Charged and oily side chains lay close together at this site on the Aminobacterium nucleic acid binding OB-fold protein (tRNA/helicase-type). An antibody had to accommodate an acidic helix bearing a tryptophan, alongside strands carrying both positive and negative charges. All structures and binding outcomes here were computed, and none was checked by experiment.

Target: MIENTVKISGRLHFIEGVQEQISRMGKYVAFSVRQDTPWEDGSIRHDFLLMRAFDSDIKEWLRDKEEGTPVRIEGKIRSSAGSGEMYVQVEKIEKITIC

Starting antibody Fv: VH: EVQLQESGPSLVKPSQTLSLTCSVTGDSITDDRWSWIRKFPGNKLEYMGYISFDGDTDYHPSLKSRISITRDTSKNQHYLQLSSVTTEDTATYYCANGNGAYWGEGTLVTVSA VL: DIVLTQSPATLSVTPGDSVSLSCRASQSVQDQLHWYQQKSHESPRLLIKYAKRRDSGIPSRFSGSGSGTDFTLSINSVETEDFGMYFCQQSFQEIRTFGGGTKLEIK

Structure prediction before any mutation:
Amino acid sequence: MIENTVKISGRLHFIEGVQEQISRMGKYVAFSVRQDTPWEDGSIRHDFLLMRAFDSDIKEWLRDKEEGTPVRIEGKIRSSAGSGEMYVQVEKIEKITIC
Amino acid sequence: EVQLQESGPSLVKPSQTLSLTCSVTGDSITDDRWSWIRKFPGNKLEYMGYISFDGDTDYHPSLKSRISITRDTSKNQHYLQLSSVTTEDTATYYCANGNGAYWGEGTLVTVSA
Amino acid sequence: DIVLTQSPATLSVTPGDSVSLSCRASQSVQDQLHWYQQKSHESPRLLIKYAKRRDSGIPSRFSGSGSGTDFTLSINSVETEDFGMYFCQQSFQEIRTFGGGTKLEIK
């Protein structure tokens, strides 16, 4: 049994809107989740975690969401066949409140 | 335009396995999630489960012991198998895509001795 | 399981009337509530997605409202083609659930 599950929260960050892109696995919408983490020196680390959505209900949900919307994502870590770049294959997404 | 069509036997005997095919045209089944839904006599709808674009599945808890959803990407088809059927499985069976924009015409399956 | 309760079970109206159909969820589904129409001998037809967004080709007399647990489908000036069954469906859980339906029938 292979385990591959991630739970990630942060804010939506759209790279090229909700334009579909094509891969060997299928058509997807690429976006990221931004996480801002304060460090002890008072600076803020910005992480942009790459996401891909393949399922039509998730792509449709994203179409009217605004930049910066706080979300929780569940999914799997995958790598791109061409570049080896890692991304989260989104399986579930919902709005949340981030304090 | 995306079109879905269910096919398979309309009559199944109790204890047998119900097997249905959903044929998809106008889109690749690797581009979406695909669901099976059934409508019982009395207009009650039950979501049975889905197969994701990459082949992962999830099923209604009450069906987990006897349901299987599979696919053949070369034929652009996905399949429903429901084992050990009873008369309570008599329903119209539909396939649909992930966001519910596209549904098959539905096929009535009667489970009768 | 998230239970969706639709009311009323049957709604009898004359064409031209405006109506509202209710769907209540047993727990919050945020905006992940959808409305389907099903006429006799037809497949379900998606009307409203994500509580408020009409699907492509759906007449503007159909509108949706609500969030969380209480949702409403409104039909402004019912037409004869609108009679049939209406179902709400949540997609907040991976395994979706449907409401019991509201039958819209001619008075």

Numbering is sequential along each chain, and residues without a heavy-chain or light-chain label belong to the target.

The first mutant, light-chain Y50→D, replaced a tyrosine that lay against E60 and W61 and hydrogen-bonded to the D57 backbone. It gave a predicted gain and became the current lead. Aspartate kept only the W61 contact, so the contacts did not explain the improvement.

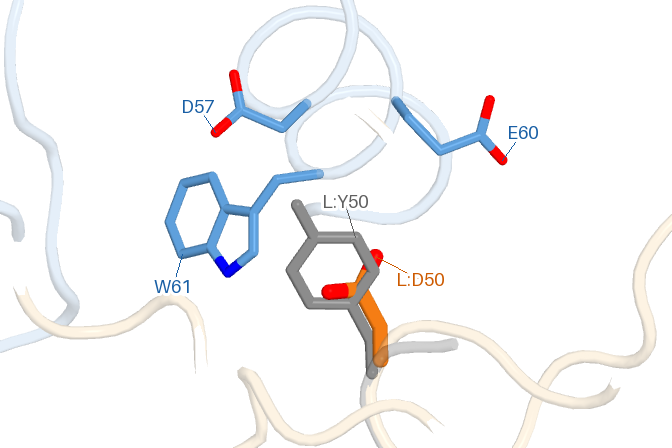
Light-chain Y50→D is shown near D57, E60 and W61, with the old side chain gray, the new one orange and target residues blue. Here and below, any dashes link polar atoms that lie close in one sampled model; some don't hold up in repeat predictions, and the text doesn't count them.

Heavy-chain F53→H changed a ring that rested on M25, F54 and Q89. A predicted gain followed, and the swap was kept. Histidine left M25 but held the other two and added a hydrogen bond to Q89, suggesting that a polar ring suited this partly polar patch.

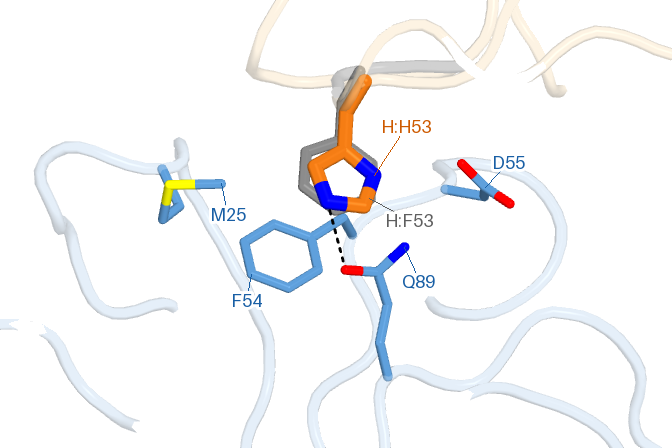
Heavy-chain F53→H is shown with M25, F54, D55 and Q89.

The next mutant paired heavy-chain G98→A with light-chain K49→Y. The glycine had only grazed S56 and D57, while the lysine formed a salt bridge with E60 and sat near R63. The predicted loss was large, and both swaps were dropped. No reliable complex emerged. Crowding or the missing salt bridge could have been responsible, but the two could not be separated.

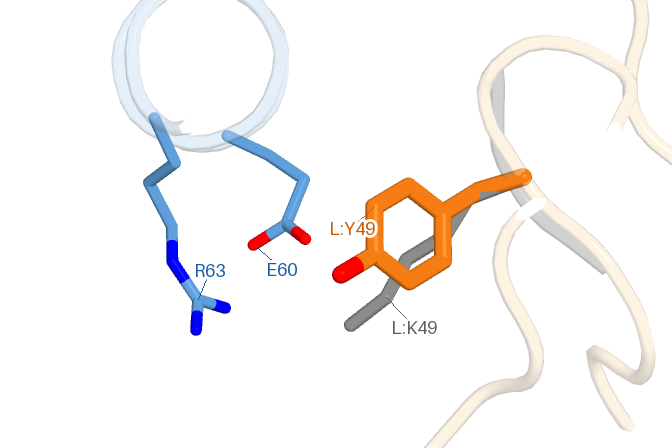
Light-chain K49→Y is overlaid on the earlier pose beside E60 and R63.

Light-chain D50→T revisited the aspartate lying against W61. This was a predicted loss, so aspartate stayed. Threonine hydrogen-bonded to D64 instead, while light-chain D31 lost its bond to W61 and light-chain Q32 its bond to the I93 backbone. Loosening around the tryptophan may have outweighed new heavy-chain contacts with D55 and D57.

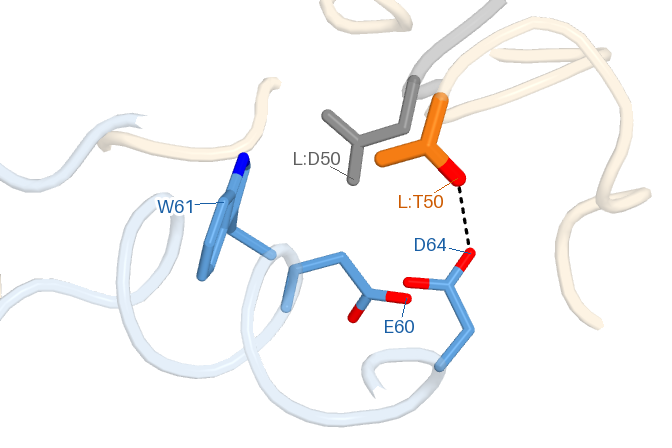
Light-chain D50→T is shown with E60, W61 and D64.

Heavy-chain R33→Y removed an arginine that formed a salt bridge with D55 and a hydrogen bond to the E91 backbone. A large predicted loss left the current lead in place. The antibody could not be placed with confidence, perhaps because this version depended on that charge pair.

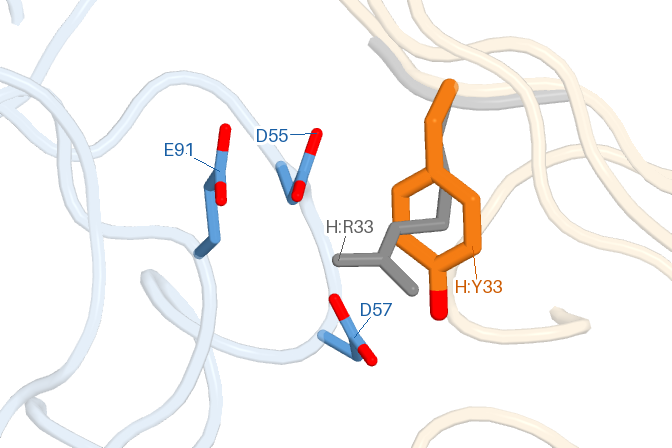
Heavy-chain R33→Y is overlaid on the earlier pose beside D55, D57 and E91.

Heavy-chain G98→K put a long, positive side chain where glycine had skimmed S56 and D57. It was rejected with a large predicted loss. No dependable binding arrangement was found. Despite the nearby acids, the loop probably needed glycine's small size or backbone freedom.

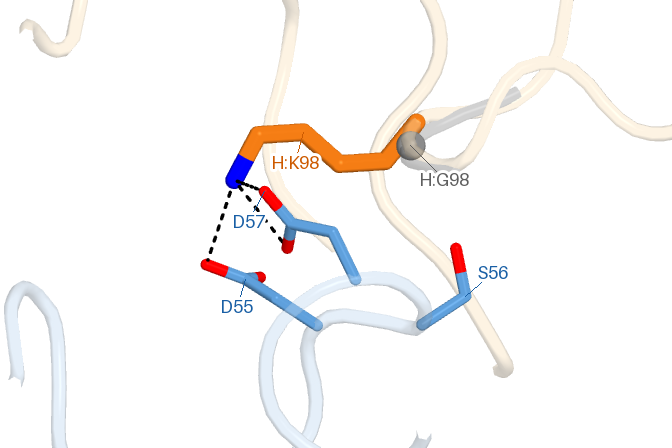
Heavy-chain G98→K is shown with D55, S56 and D57.

Light-chain Q32→Y replaced a glutamine that touched W61 and hydrogen-bonded to the I93 backbone. The result was a predicted loss, and the swap was set aside. Tyrosine preserved both contacts and added a hydrogen bond to W61, leaving no evident cause for the decline.

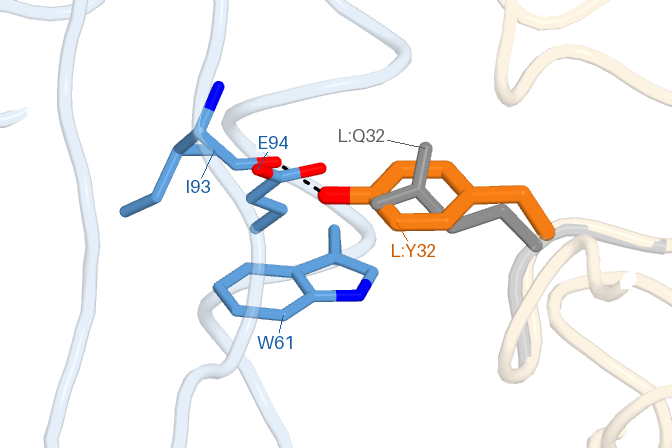
Light-chain Q32→Y is shown with W61, I93 and E94.

Light-chain D31→I exchanged an aspartate that hydrogen-bonded to W61 and paired with K65, though it also sat near the negative D64. The mutant suffered a large predicted loss and was discarded. Isoleucine merely leaned on W61, and light-chain Q32 lost its bond to I93. The polar links were apparently worth more than any relief from repulsion.

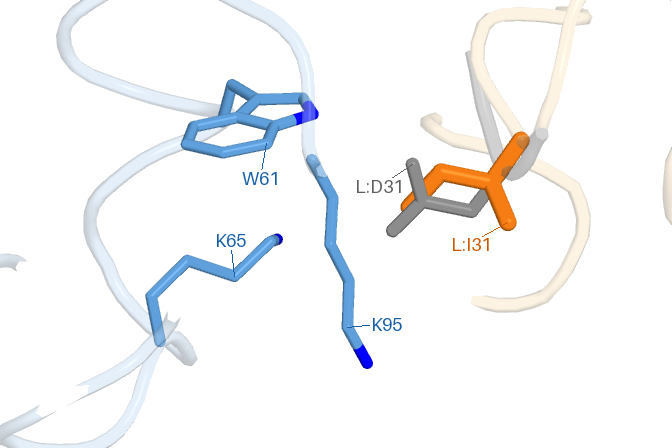
Light-chain D31→I is shown with W61, K65 and K95.

Light-chain S91→H enlarged a serine that had no consistent target contact. With a predicted gain, it became the current lead. Histidine reached D57, and light-chain H34 gained a hydrogen bond to the same residue, although light-chain K49 no longer lay snugly against E60. Fuller enclosure of D57 was the likely benefit.

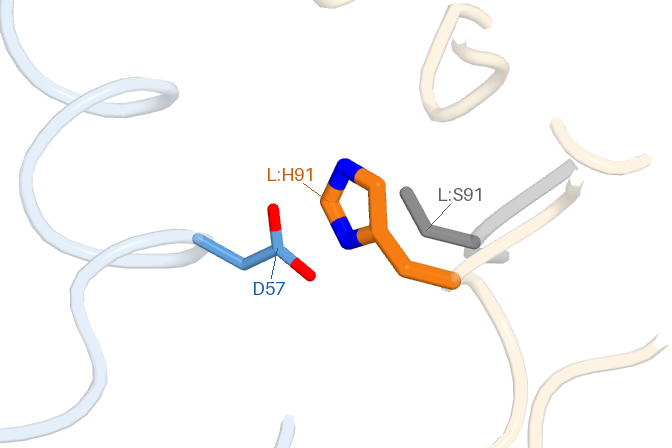
Light-chain S91→H is shown with D57.

Light-chain R96→Y replaced an arginine that made salt bridges with both D55 and D57. Arginine was retained after a predicted loss. Tyrosine only brushed D57, and a neutral ring presumably could not stand in for a positive charge between two acids.

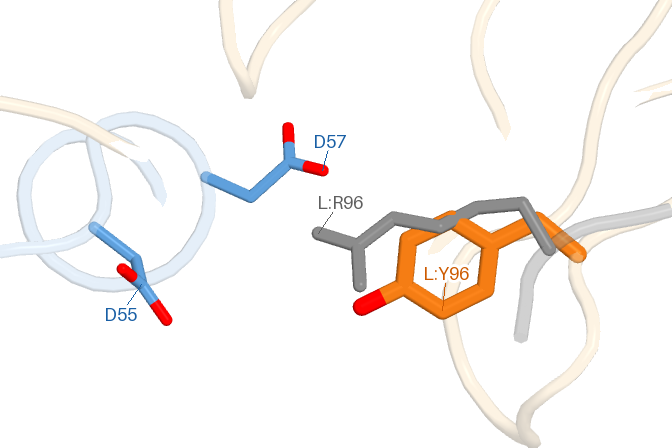
Light-chain R96→Y is shown with D55 and D57.

Another mutant combined light-chain Q32→Y with light-chain E94→G. The glutamine had contacted W61 and the I93 backbone, while the glutamate sat near the like-charged E91. Together they produced a large predicted loss, and neither was kept. Tyrosine touched W61 and target E94 and hydrogen-bonded to W61 and the I93 and K95 backbones. Glycine made no lasting contact, and light-chain D50 left W61. A bulky ring or a more flexible loop might have hurt, but neither swap was tested alone on this lead.

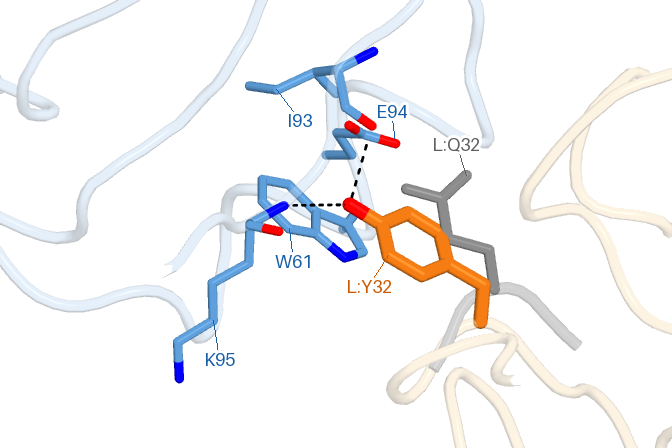
Light-chain Q32→Y is shown with the target's W61, I93, E94 and K95.

Heavy-chain D32→W changed an aspartate that sat near D55 and hydrogen-bonded to both the side chain and backbone of S56. A large predicted loss ruled it out. The modelled complex was unreliable, plausibly because tryptophan was too bulky and could not reproduce that grip on S56.

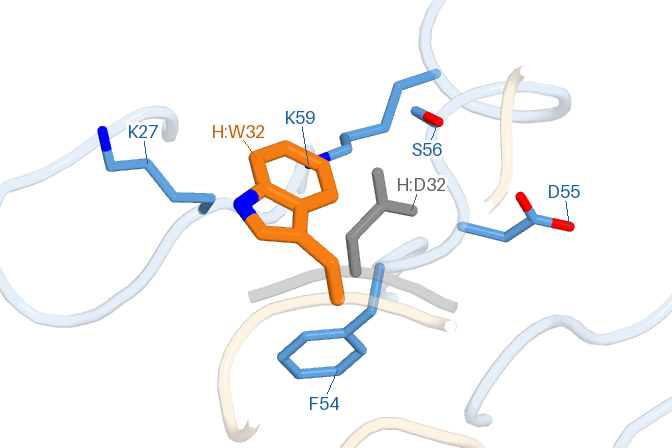
Heavy-chain D32→W is overlaid on the earlier pose beside K27, F54, D55, S56 and K59.

Light-chain Q30→W replaced a glutamine that lay along target E94 and K95 and hydrogen-bonded to the K95 backbone. It brought a predicted loss and went no further. Tryptophan covered K95 and I96 without the backbone bond, which probably mattered more than added bulk.

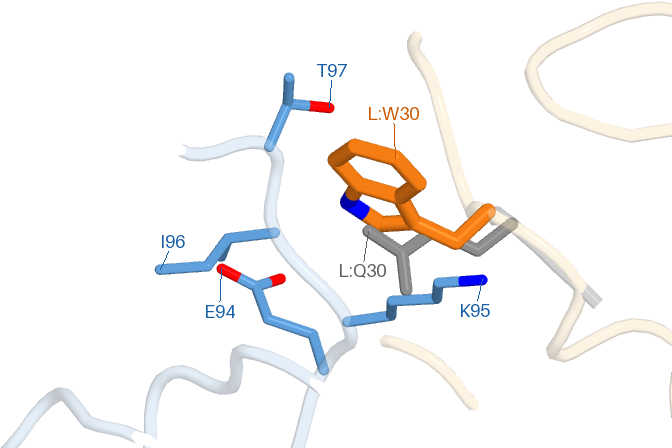
Light-chain Q30→W is shown with the target's E94, K95, I96 and T97.

Heavy-chain D54→W exchanged an aspartate that paired with K76 and R78 and hydrogen-bonded to Q89. The current lead stood, as the predicted loss was large. No trustworthy placement remained, consistent with this basic patch needing a compact, negative partner.

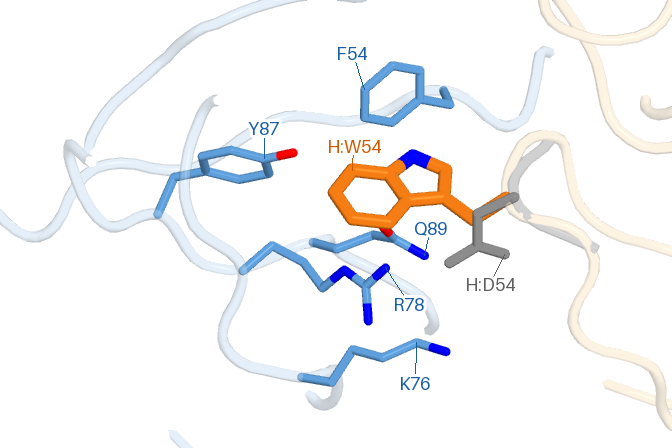
Heavy-chain D54→W is overlaid on the earlier pose beside F54, K76, R78, Y87 and Q89.

Light-chain D31→N substituted a similarly sized amide for the aspartate linked to W61 and K65. It showed a predicted loss and was not adopted. Asparagine kept the W61 hydrogen bond but lacked the salt bridge, and light-chain D50 slipped off W61. Alongside the isoleucine result, this suggested that the charge itself contributed.

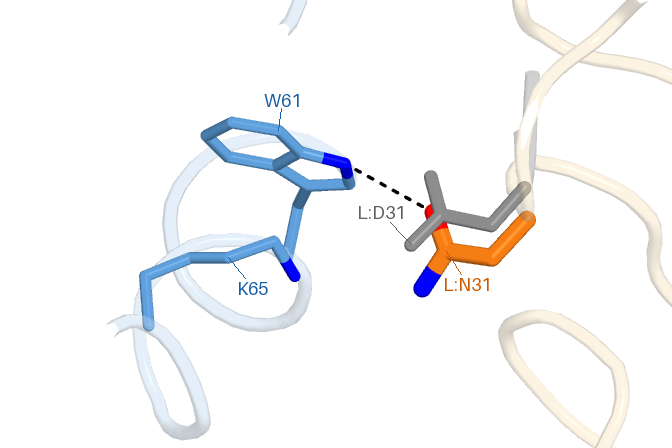
Light-chain D31→N is shown with W61 and K65.

Heavy-chain R33→Y was then combined with light-chain Q32→M. In the current lead, the arginine lay against D55 in a salt bridge, and the glutamine contacted W61 and the I93 backbone. The pair yielded a predicted gain, and both were kept. Tyrosine settled against F54, D55 and E91 and hydrogen-bonded to E91, while methionine rested on W61 and I93. Heavy-chain D54 lost its Q89 bond, and heavy-chain D56 was no longer close to the like-charged E91.

Better nonpolar contact may have helped, but neither swap could be credited alone. The same tyrosine had earlier caused a large predicted loss, so its effect apparently depended on light-chain M32, light-chain H91 or both.

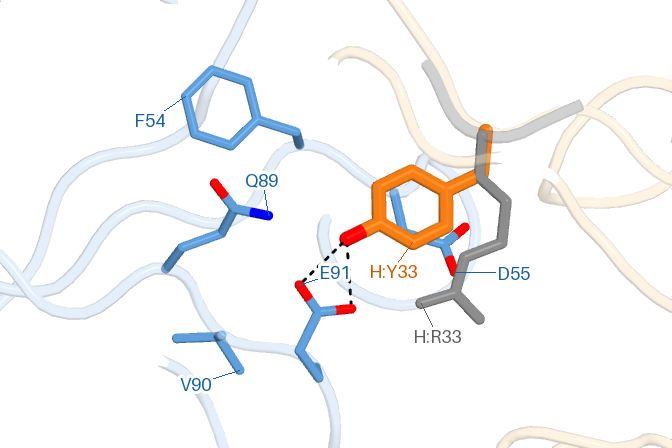
Heavy-chain R33→Y is shown with F54, D55, Q89, V90 and E91.

That mutant was the best overall, with a confidently modelled interface and a large predicted gain over the start. It carried heavy-chain R33→Y and F53→H, plus light-chain Q32→M, Y50→D and S91→H.

Final antibody Fv: VH: EVQLQESGPSLVKPSQTLSLTCSVTGDSITDDYWSWIRKFPGNKLEYMGYISHDGDTDYHPSLKSRISITRDTSKNQHYLQLSSVTTEDTATYYCANGNGAYWGEGTLVTVSA VL: DIVLTQSPATLSVTPGDSVSLSCRASQSVQDMLHWYQQKSHESPRLLIKDAKRRDSGIPSRFSGSGSGTDFTLSINSVETEDFGMYFCQQHFQEIRTFGGGTKLEIK

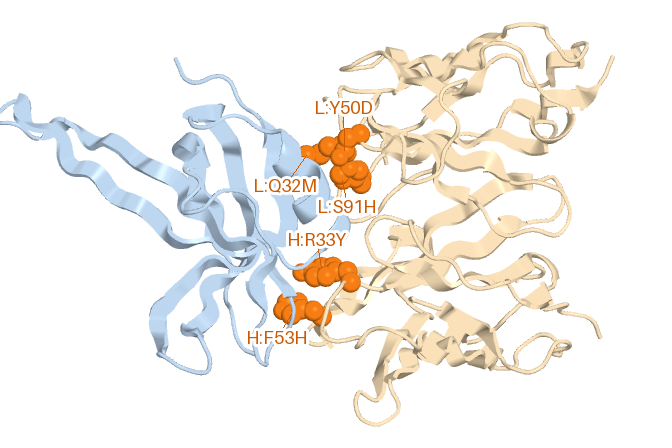
The whole final complex is shown with the target pale blue, the antibody pale orange and side chains that differ from the start as orange spheres.

The predictions favored matched charges across the site. Acids at heavy-chain 54 and 56 met K76 and R78, an acid at light-chain 31 met K65, and arginine at light-chain 96 spanned D55 and D57. Other salt bridges, never tested individually, joined heavy-chain D27 and D31 to target K27, and light-chain K49 and R53 to the acidic helix. Hydrogen-bonding side chains were preferred at heavy-chain 32, facing S56, and light-chain 30, facing the K95 backbone.

Between these anchors, the favored design placed polar rings at heavy-chain 53 against F54 and Q89, and at light-chain 91 against D57. It flanked W61 with aspartate at light-chain 50 and methionine at light-chain 32. That methionine and the tyrosine at heavy-chain 33 were supported only as a pair, with light-chain H91 present. The predictions argued against enlarging heavy-chain G98, neutralizing light-chain D31, putting tyrosine at light-chain 32 or 96, and trading polar anchors for tryptophan.